Mutating a minibinder against 1-phosphofructokinase

The target was 1-phosphofructokinase from Ruminococcus flavefaciens.

Target sequence: MSIFRTDSILLKPNDRELGEIFGAELTTPEQAAGYAEKLRGMGARNVLLSMAEKGAVLLDENGVLHKCGVCSGTVRNSVGAGDSMVAGFVAGAVNGDYDYALKLGTACGGATVFSDGLAKRPLIDELMKQL

Starting minibinder: QNDKRFRYFRIVLLRVGGSYELTVEIKVPSGDGSYSHFSLDPKDDRSGEIVLYILLMFAFGEDDPEAFRIFWKDIAKKIKQ

The predicted pose of the binder on its target:
């Protein structure tokens, strides 16, 4: 239970939201880790930051930092990539394995970007192998 | 212990301003032994479809794309109303 009322179990800002909050761009995992610490201090339990081709970081509810690379593929449709990443993280987090949750979120986001339609299980599984 | 597994997942359609809004609520264990809720509010059909399919596939082990397509078609129709 948190006294602070962010209501965010997971905070995943996009680049525009980060610019509004911090006046900053994400260029390195070290910068992402610093911003994630600050956002978690503001009340978020888990903070997930995507750096596009530079991968992603997760600062989990226990204060542990996780890092993940990027999936390779041909961009088809980027609509819904962020929501897919959140959905994959949530599904992966049900057993408390946050490294797995970060990787699944990244693979689901990637699969969405690399698909014209619904990202299918075989593609997601293939992308998990890259991570 | 059963604190490592989802307890429930619920799809809620609420009529707001003449249209329906989709909310997916997921109850997951927290590190302090309590449960937390996630709420997802996809703004478009692609995001809603993808989010639900990923959750069903990985959290519930559902892997029937045709059954999902039928289910989603009904949901999407209501969202567009």
């Amino acid at each position: 239970m948190s006294i602070f009322r962010t209501d965010s179990i997971l905070l995943k800002p996009n680049d525009r939201e980060l610019g509004e909050i911090f006046g900053a761009e994400l260029t390195t995992p070290e910068q992402a880790a610093g911003y994630a610490e600050k956002l978690r201090g503001m009340g978020a339990r888990n903070v997930l930051l995507s750096m596009a081709e530079k991968g992603a970081v997760l600062l989990d509810e226990n204060g542990v930092l996780h890092k993940c690379g990027v999936c390779s593929g041909t961009v088809r449709n980027s609509v819904g990539a962020g929501d897919s990443m959140v959905a994959g993280f949530v599904a992966g987090a049900v057993n408390g394995d946050y490294d797995y949750a970060l990787k699944l979120g990244t693979a689901c986001g990637g699969a969405t970007v690399f698909s014209d339609g619904l990202a299918k299980r075989p593609l997601i599984d293939e992308l998990m192998k890259q991570l | 212990q059963n604190d490592k597994r989802f307890r429930y997942f619920r799809i809620v359609l609420l009529r707001v301003g003449g249209s329906y809004e989709l909310t997916v609520e997921i109850k997951v264990p927290s590190g302090d032994g309590s449960y937390s809720h996630f709420s997802l509010d996809p703004k478009d059909d692609r995001s809603g479809e993808i989010v639900l399919y990923i959750l069903l596939m990985f959290a519930f082990g559902e892997d029937d794309p045709e059954a999902f397509r039928i289910f989603w078609k009904d949901i999407a129709k209501k969202i567009k109303q």

All structures were computer models, and all effects on binding were predicted from them rather than measured.

Trial 1. Glu49Arg/Met57Phe changed the binder's first helix, where Glu49 touched target Leu118 and Met57 lay against target Arg121 and Ile124. Predicted affinity was essentially unchanged, and the starting design remained the incumbent. The variant could not be placed reliably, so its contacts offered no explanation.

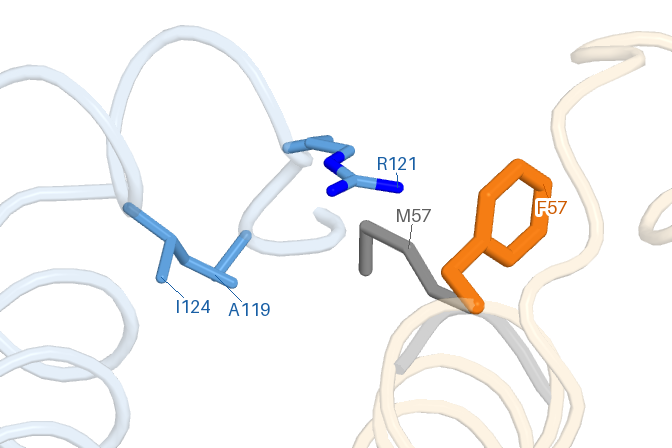
Met57Phe, with the old side chain gray, the new one orange, and target Ala119, Arg121 and Ile124 blue. These views use one predicted model apiece and draw its polar contacts as dashes; only those that persist from model to model count as bonds in the text.

Trial 2. Gly33Phe/Leu55Ile replaced a glycine without lasting contacts and a leucine touching target Ala87 and Val90. The pair was expected to enhance affinity and was kept. Phe33 grazed target Arg45, and Ile55 retained target Ala87. Elsewhere, binder Tyr35 formed a backbone hydrogen bond with target Ile9, and binder Glu21 a salt bridge with target Arg5, suggesting that the sheet had settled more favorably.

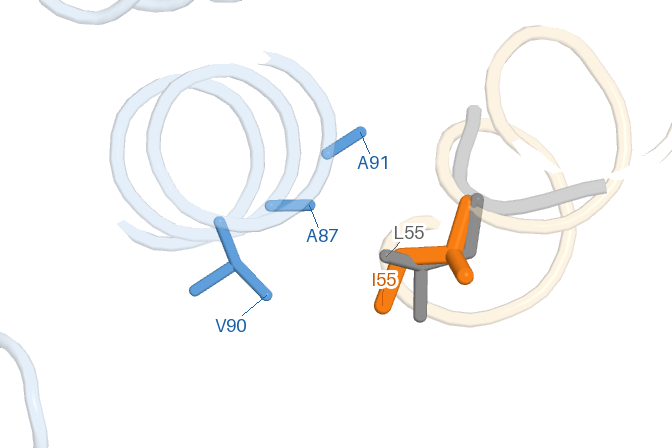
Leu55Ile beside target Ala87, Val90 and Ala91.

Trial 3. In Ser34Gln/Ser36Gly/Phe58Lys/Pro65Ala, the most engaged original residue was Phe58, among target Leu104, Cys108, Arg121 and Ile124. Ser34 touched target Ile9, Ser36 made glancing contacts, and Pro65 had no steady partner. Predicted affinity fell sharply, and no reliable binding mode emerged. Lysine may have been unwelcome in a largely nonpolar pocket beside an arginine.

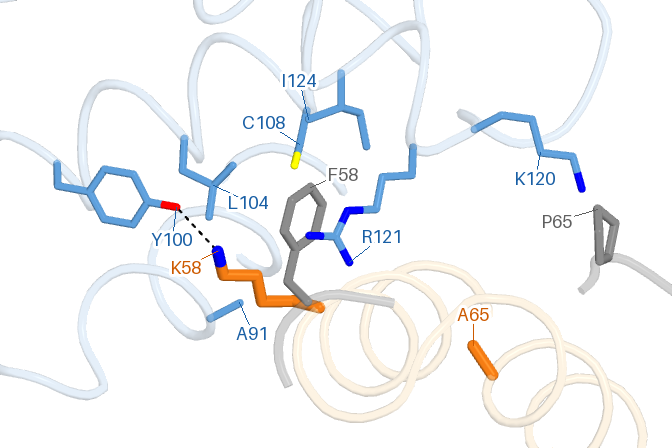
Phe58Lys and Pro65Ala with target Leu104, Cys108, Lys120 and Arg121.

Trial 4. Tyr53Lys/Phe58Trp altered the ring resting on target Leu118 and the ring in the target's Leu104 pocket. The mutations were expected to reduce affinity greatly. With the placement uncertain, lost tyrosine packing and crowding by tryptophan were both possible causes.

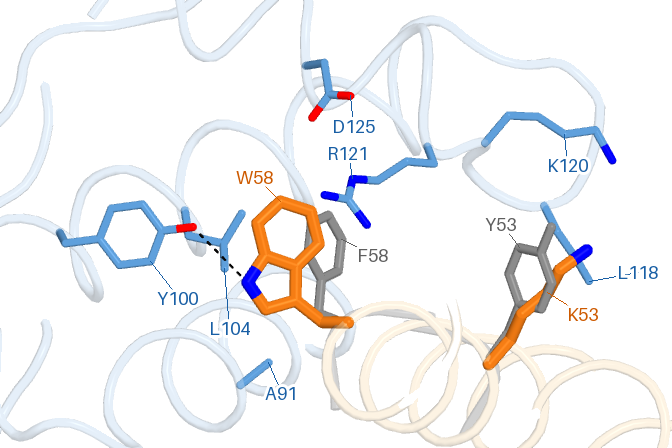
Tyr53Lys and Phe58Trp with target Leu104, Leu118, Lys120 and Arg121.

Trial 5. Gln1Tyr/Met57Asp changed the unengaged first residue and the methionine against target Arg121 and Ile124. A large loss of affinity was predicted, without a dependable model of the complex. Short, charged aspartate was probably a poor substitute for methionine's flexible nonpolar chain.

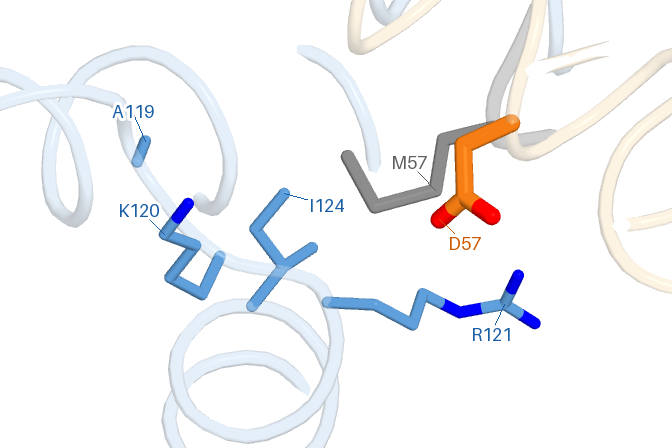
Met57Asp near target Lys120, Arg121 and Ile124.

Trial 6. Ser34Val/His37Tyr/Phe38Trp/Ile50Thr replaced residues that touched, respectively, target Ile9, Arg5 and Asp7, Val86, and Ser84. Expected to enhance affinity, this variant became the incumbent. Val34 added target Val90, Tyr37 kept a hydrogen bond to target Asp7, and Thr50 made only light contact. Trp38 lay against target Asp83, Val86 and Ala87 and hydrogen-bonded to that aspartate's backbone. Its indole NH, a donor that phenylalanine lacks, may have helped, although no mutation was tested alone.

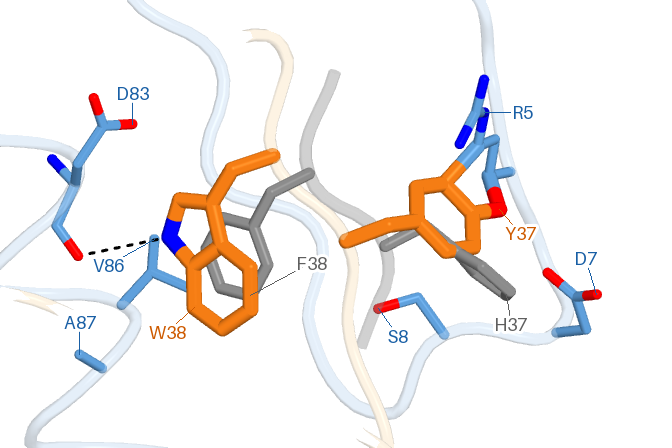
His37Tyr and Phe38Trp with target Arg5, Asp7, Asp83 and Val86.

Trial 7. Val28Tyr/Arg46Asp/Ile55Val/Phe68Tyr included an arginine that hydrogen-bonded to the target backbone at Asn77, Val79, Thr112, Ser115 and Asp116. Binder Val28 touched target Val94, while Ile55 and Phe68 only brushed the target. Expected affinity dropped steeply, and no trustworthy placement was found. Backbone carbonyls need hydrogen-bond donors, so aspartate probably could not sustain the arginine's network.

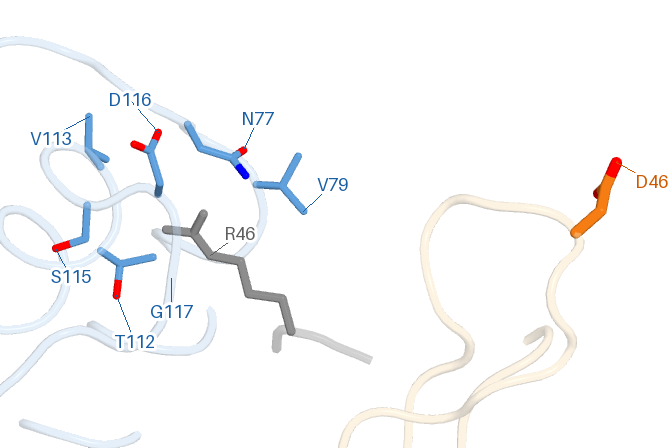
Arg46Asp, laid onto the earlier design's pose, among target Asn77, Val79, Thr112 and Ser115.

Trial 8. Leu40Ile/Phe58Leu changed a strand residue without steady contacts and the ring against target Leu104, Arg121 and Ile124. Predicted affinity rose, and both mutations were carried forward. Ile40 stayed unengaged, Leu58 retained target Leu104 and Arg121, and binder Ile54 gained target Ala119. A smaller nonpolar residue at position 58 may have let the helix sit better.

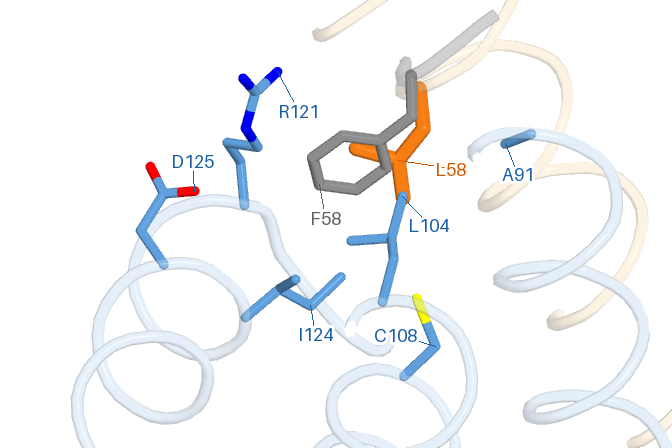
Phe58Leu among target Leu104, Cys108, Arg121 and Ile124.

Trial 9. Tyr37Phe/Tyr53Lys/Ala59Leu replaced residues that hydrogen-bonded to target Asp7, touched target Leu118 and touched target Ala91, respectively. The combination was expected to reduce affinity. Phe37 lost the hydrogen bond, and Lys53 brought positive charge close to target Lys120. These costs plausibly outweighed Leu59's added contact with target Val94.

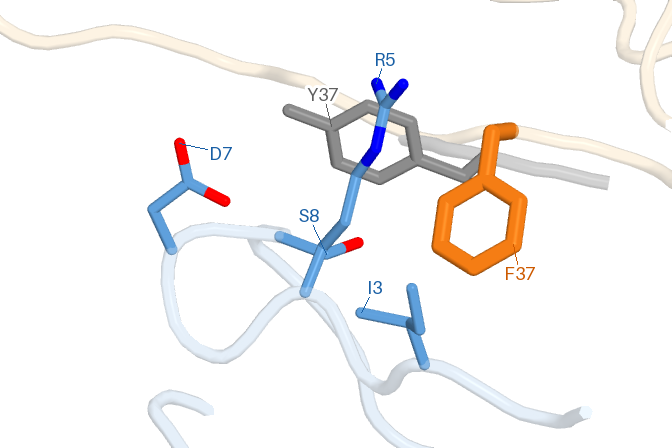
Tyr37Phe beside target Arg5, Asp7 and Ser8.

Trial 10. Gln1Met/Tyr35Thr/Ser36Gln changed the free terminus, the residue backbone-paired with target Ile9, and a serine skimming target Ser8, Val86 and Val90. The set was expected to enhance affinity greatly and was adopted. Gln36 nestled against target Ile9, Leu10, Val86 and Val90 and hydrogen-bonded to that leucine's backbone. Thr35 preserved the pairing, and Met1 made only faint contacts. Glutamine's reach and polar tip offered the likeliest explanation, though its effect was not isolated.

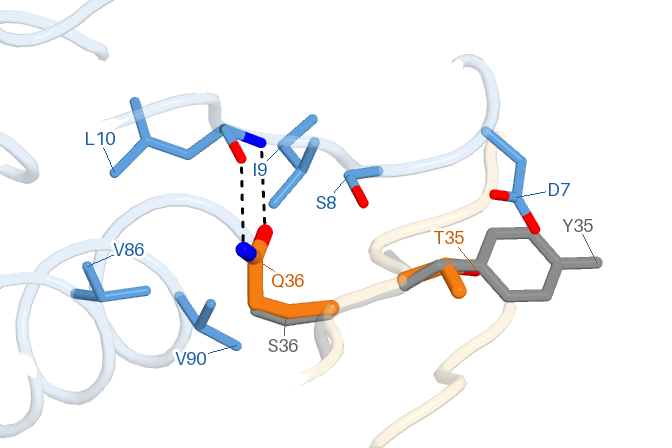
Tyr35Thr and Ser36Gln with target Ile9, Leu10, Val86 and Val90.

Trial 11. Glu21Met/Phe33Leu/Gln36His/Phe68Ile altered that glutamine along with the binder's partners for target Arg5, Arg45 and Leu118. Computed affinity was far lower. His36 kept the packing but lost the hydrogen bond to target Leu10, and the other new residues made no steady contact. Losing polar links, including the salt bridge to target Arg5, probably contributed.

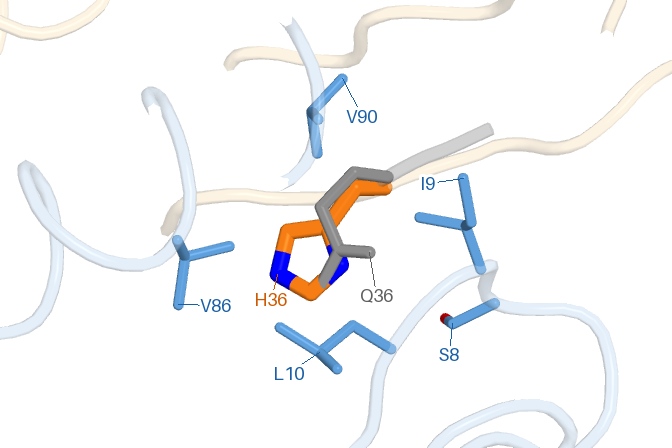
Gln36His near target Ile9, Leu10, Val86 and Val90.

Trial 12. Val34Pro/Arg46Asn replaced the valine on target Ile9, Val90 and Val94 and the arginine bonded to the target backbone. A severe reduction in affinity was expected. Pro34 touched target Ile9 and Arg45, while Asn46 disengaged. Asparagine was probably too short to span the site, and proline may have distorted the strand.

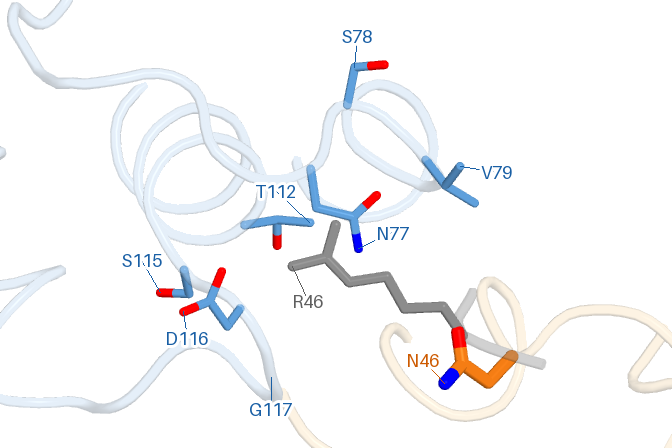
Arg46Asn with target Asn77, Val79, Thr112 and Ser115.

Trial 13. Ile26Val/Val34Pro/Trp38Glu/Ile54Thr changed nonpolar residues lining the target helix from Asp83 to Val94, with Ile54 also reaching target Cys108 and Ala119. The mutations were expected to reduce affinity drastically, and the binder's position became uncertain. Smaller or more polar side chains probably eroded the hydrophobic center of the interface.

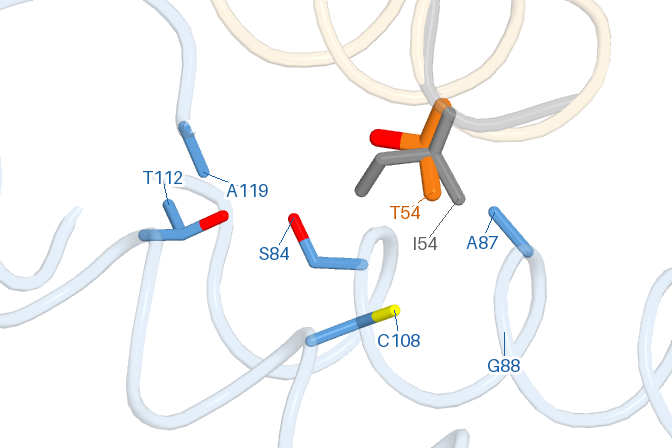
Ile54Thr among target Ser84, Ala87, Cys108 and Ala119.

Trial 14. Glu21Arg/Val34Pro/Glu49Asp changed the salt-bridge partner of target Arg5, the same strand valine, and a glutamate touching target Leu118. Predicted affinity plunged, leaving no credible arrangement to inspect. Charge reversal may have repelled target Arg5, and proline, which lacks a backbone NH, generally suits strands poorly.

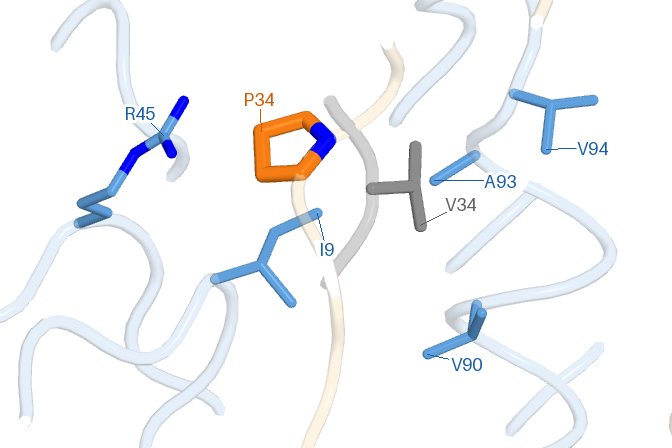
Val34Pro near target Ile9, Arg45, Val90 and Val94.

Trial 15. Phe6Tyr/Glu21Asp/Ser47Asp/Pro65Asp replaced residues contacting target Val94, Arg5, Asp83 (lightly) and Lys120, in that order. Affinity was expected to decline. Asp65 gained a salt bridge with target Lys120, but Tyr6 and Asp21 lost their contacts, and Asp47 sat against target Asp83. Those losses and the like charges apparently outweighed the gain.

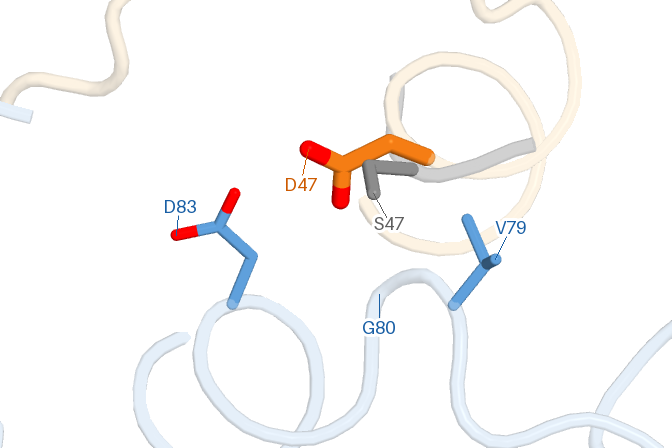
Ser47Asp beside target Val79, Gly80 and Asp83.

Trial 16. Phe33Tyr/Asp44Glu changed a residue whose backbone hydrogen-bonded to target Arg45 and another that grazed target Val79. The pair was expected to reduce affinity. Tyr33 lost that bond, yet Glu44 met target Val79 more fully and binder Ser47 bonded to target Asp83, so the contacts did not clearly explain the result.

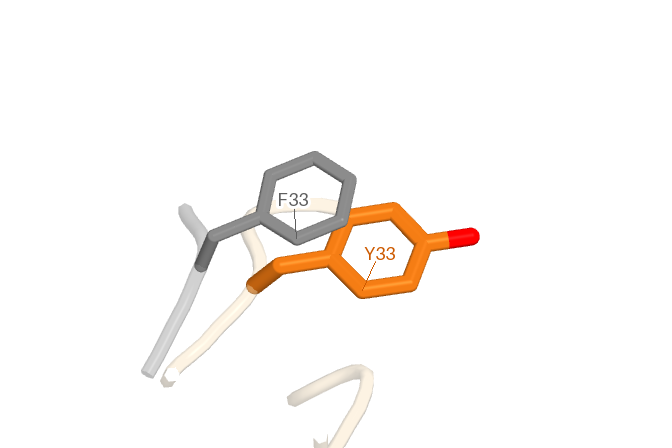
Phe33Tyr, with no target residue near enough to be drawn.

Trial 17. Ile26Val/Arg46Tyr/Ser47Glu altered the isoleucine on target Val94, the backbone-binding arginine, and the serine near target Asp83. Much weaker binding was predicted. Val26 kept its contact, but Tyr46 hydrogen-bonded only to target Asn77 and Gly117, and Glu47 approached target Asp83. A thinner hydrogen-bond network and charge repulsion were the likely causes.

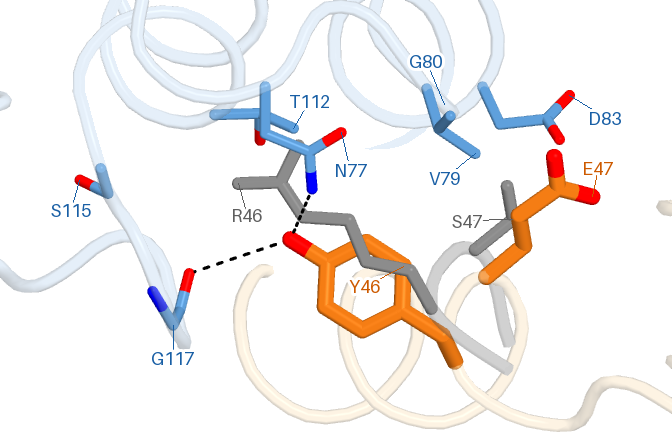
Arg46Tyr and Ser47Glu with target Asn77, Val79, Asp83 and Gly117.

The best design came from trial 10 and also carried the mutations of trials 2, 6 and 8. Its predicted affinity far exceeded that of the start.

Final minibinder: MNDKRFRYFRIVLLRVGGSYELTVEIKVPSGDFVTQYWSIDPKDDRSGETVLYIILMLAFGEDDPEAFRIFWKDIAKKIKQ

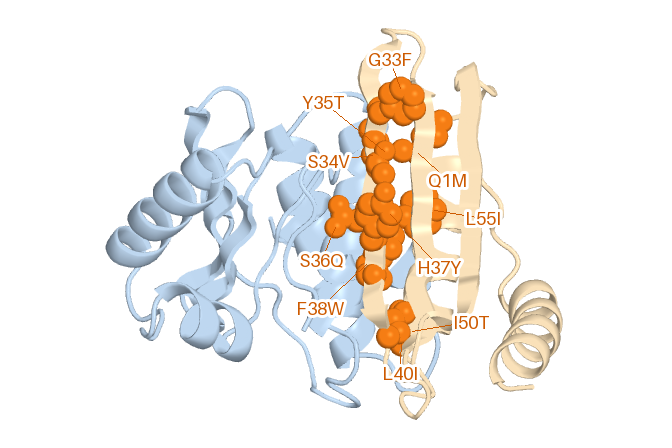
The final complex, with the target pale blue, the binder pale orange, and side chains differing from the start as orange spheres.

The predictions favor a binder strand that pairs with target Ile9 through the backbone at position 35. Around it, they favor valine at 34, glutamine at 36 and tryptophan at 38, covering the target's Val86 and Val90 surface, with the latter two also bonding to the target backbone. At the edge, binder Tyr37 and Glu21 complement target Asp7 and Arg5. Binder Arg46 supplies long-reaching donors to the target backbone around Asn77 and Ser115. On the binder's first helix, nonpolar Ile54, Ile55, Met57 and Leu58 suit the surface from target Ala87 to Arg121, while Tyr53 covers target Leu118.

Because mutations always came in groups, individual preferences remain inferences. With that caution, the predictions disfavor replacing binder Arg46 or Glu21, proline at 34, acids at 47, charged residues at 38, 53, 57 or 58, and a side chain as bulky as tryptophan at 58.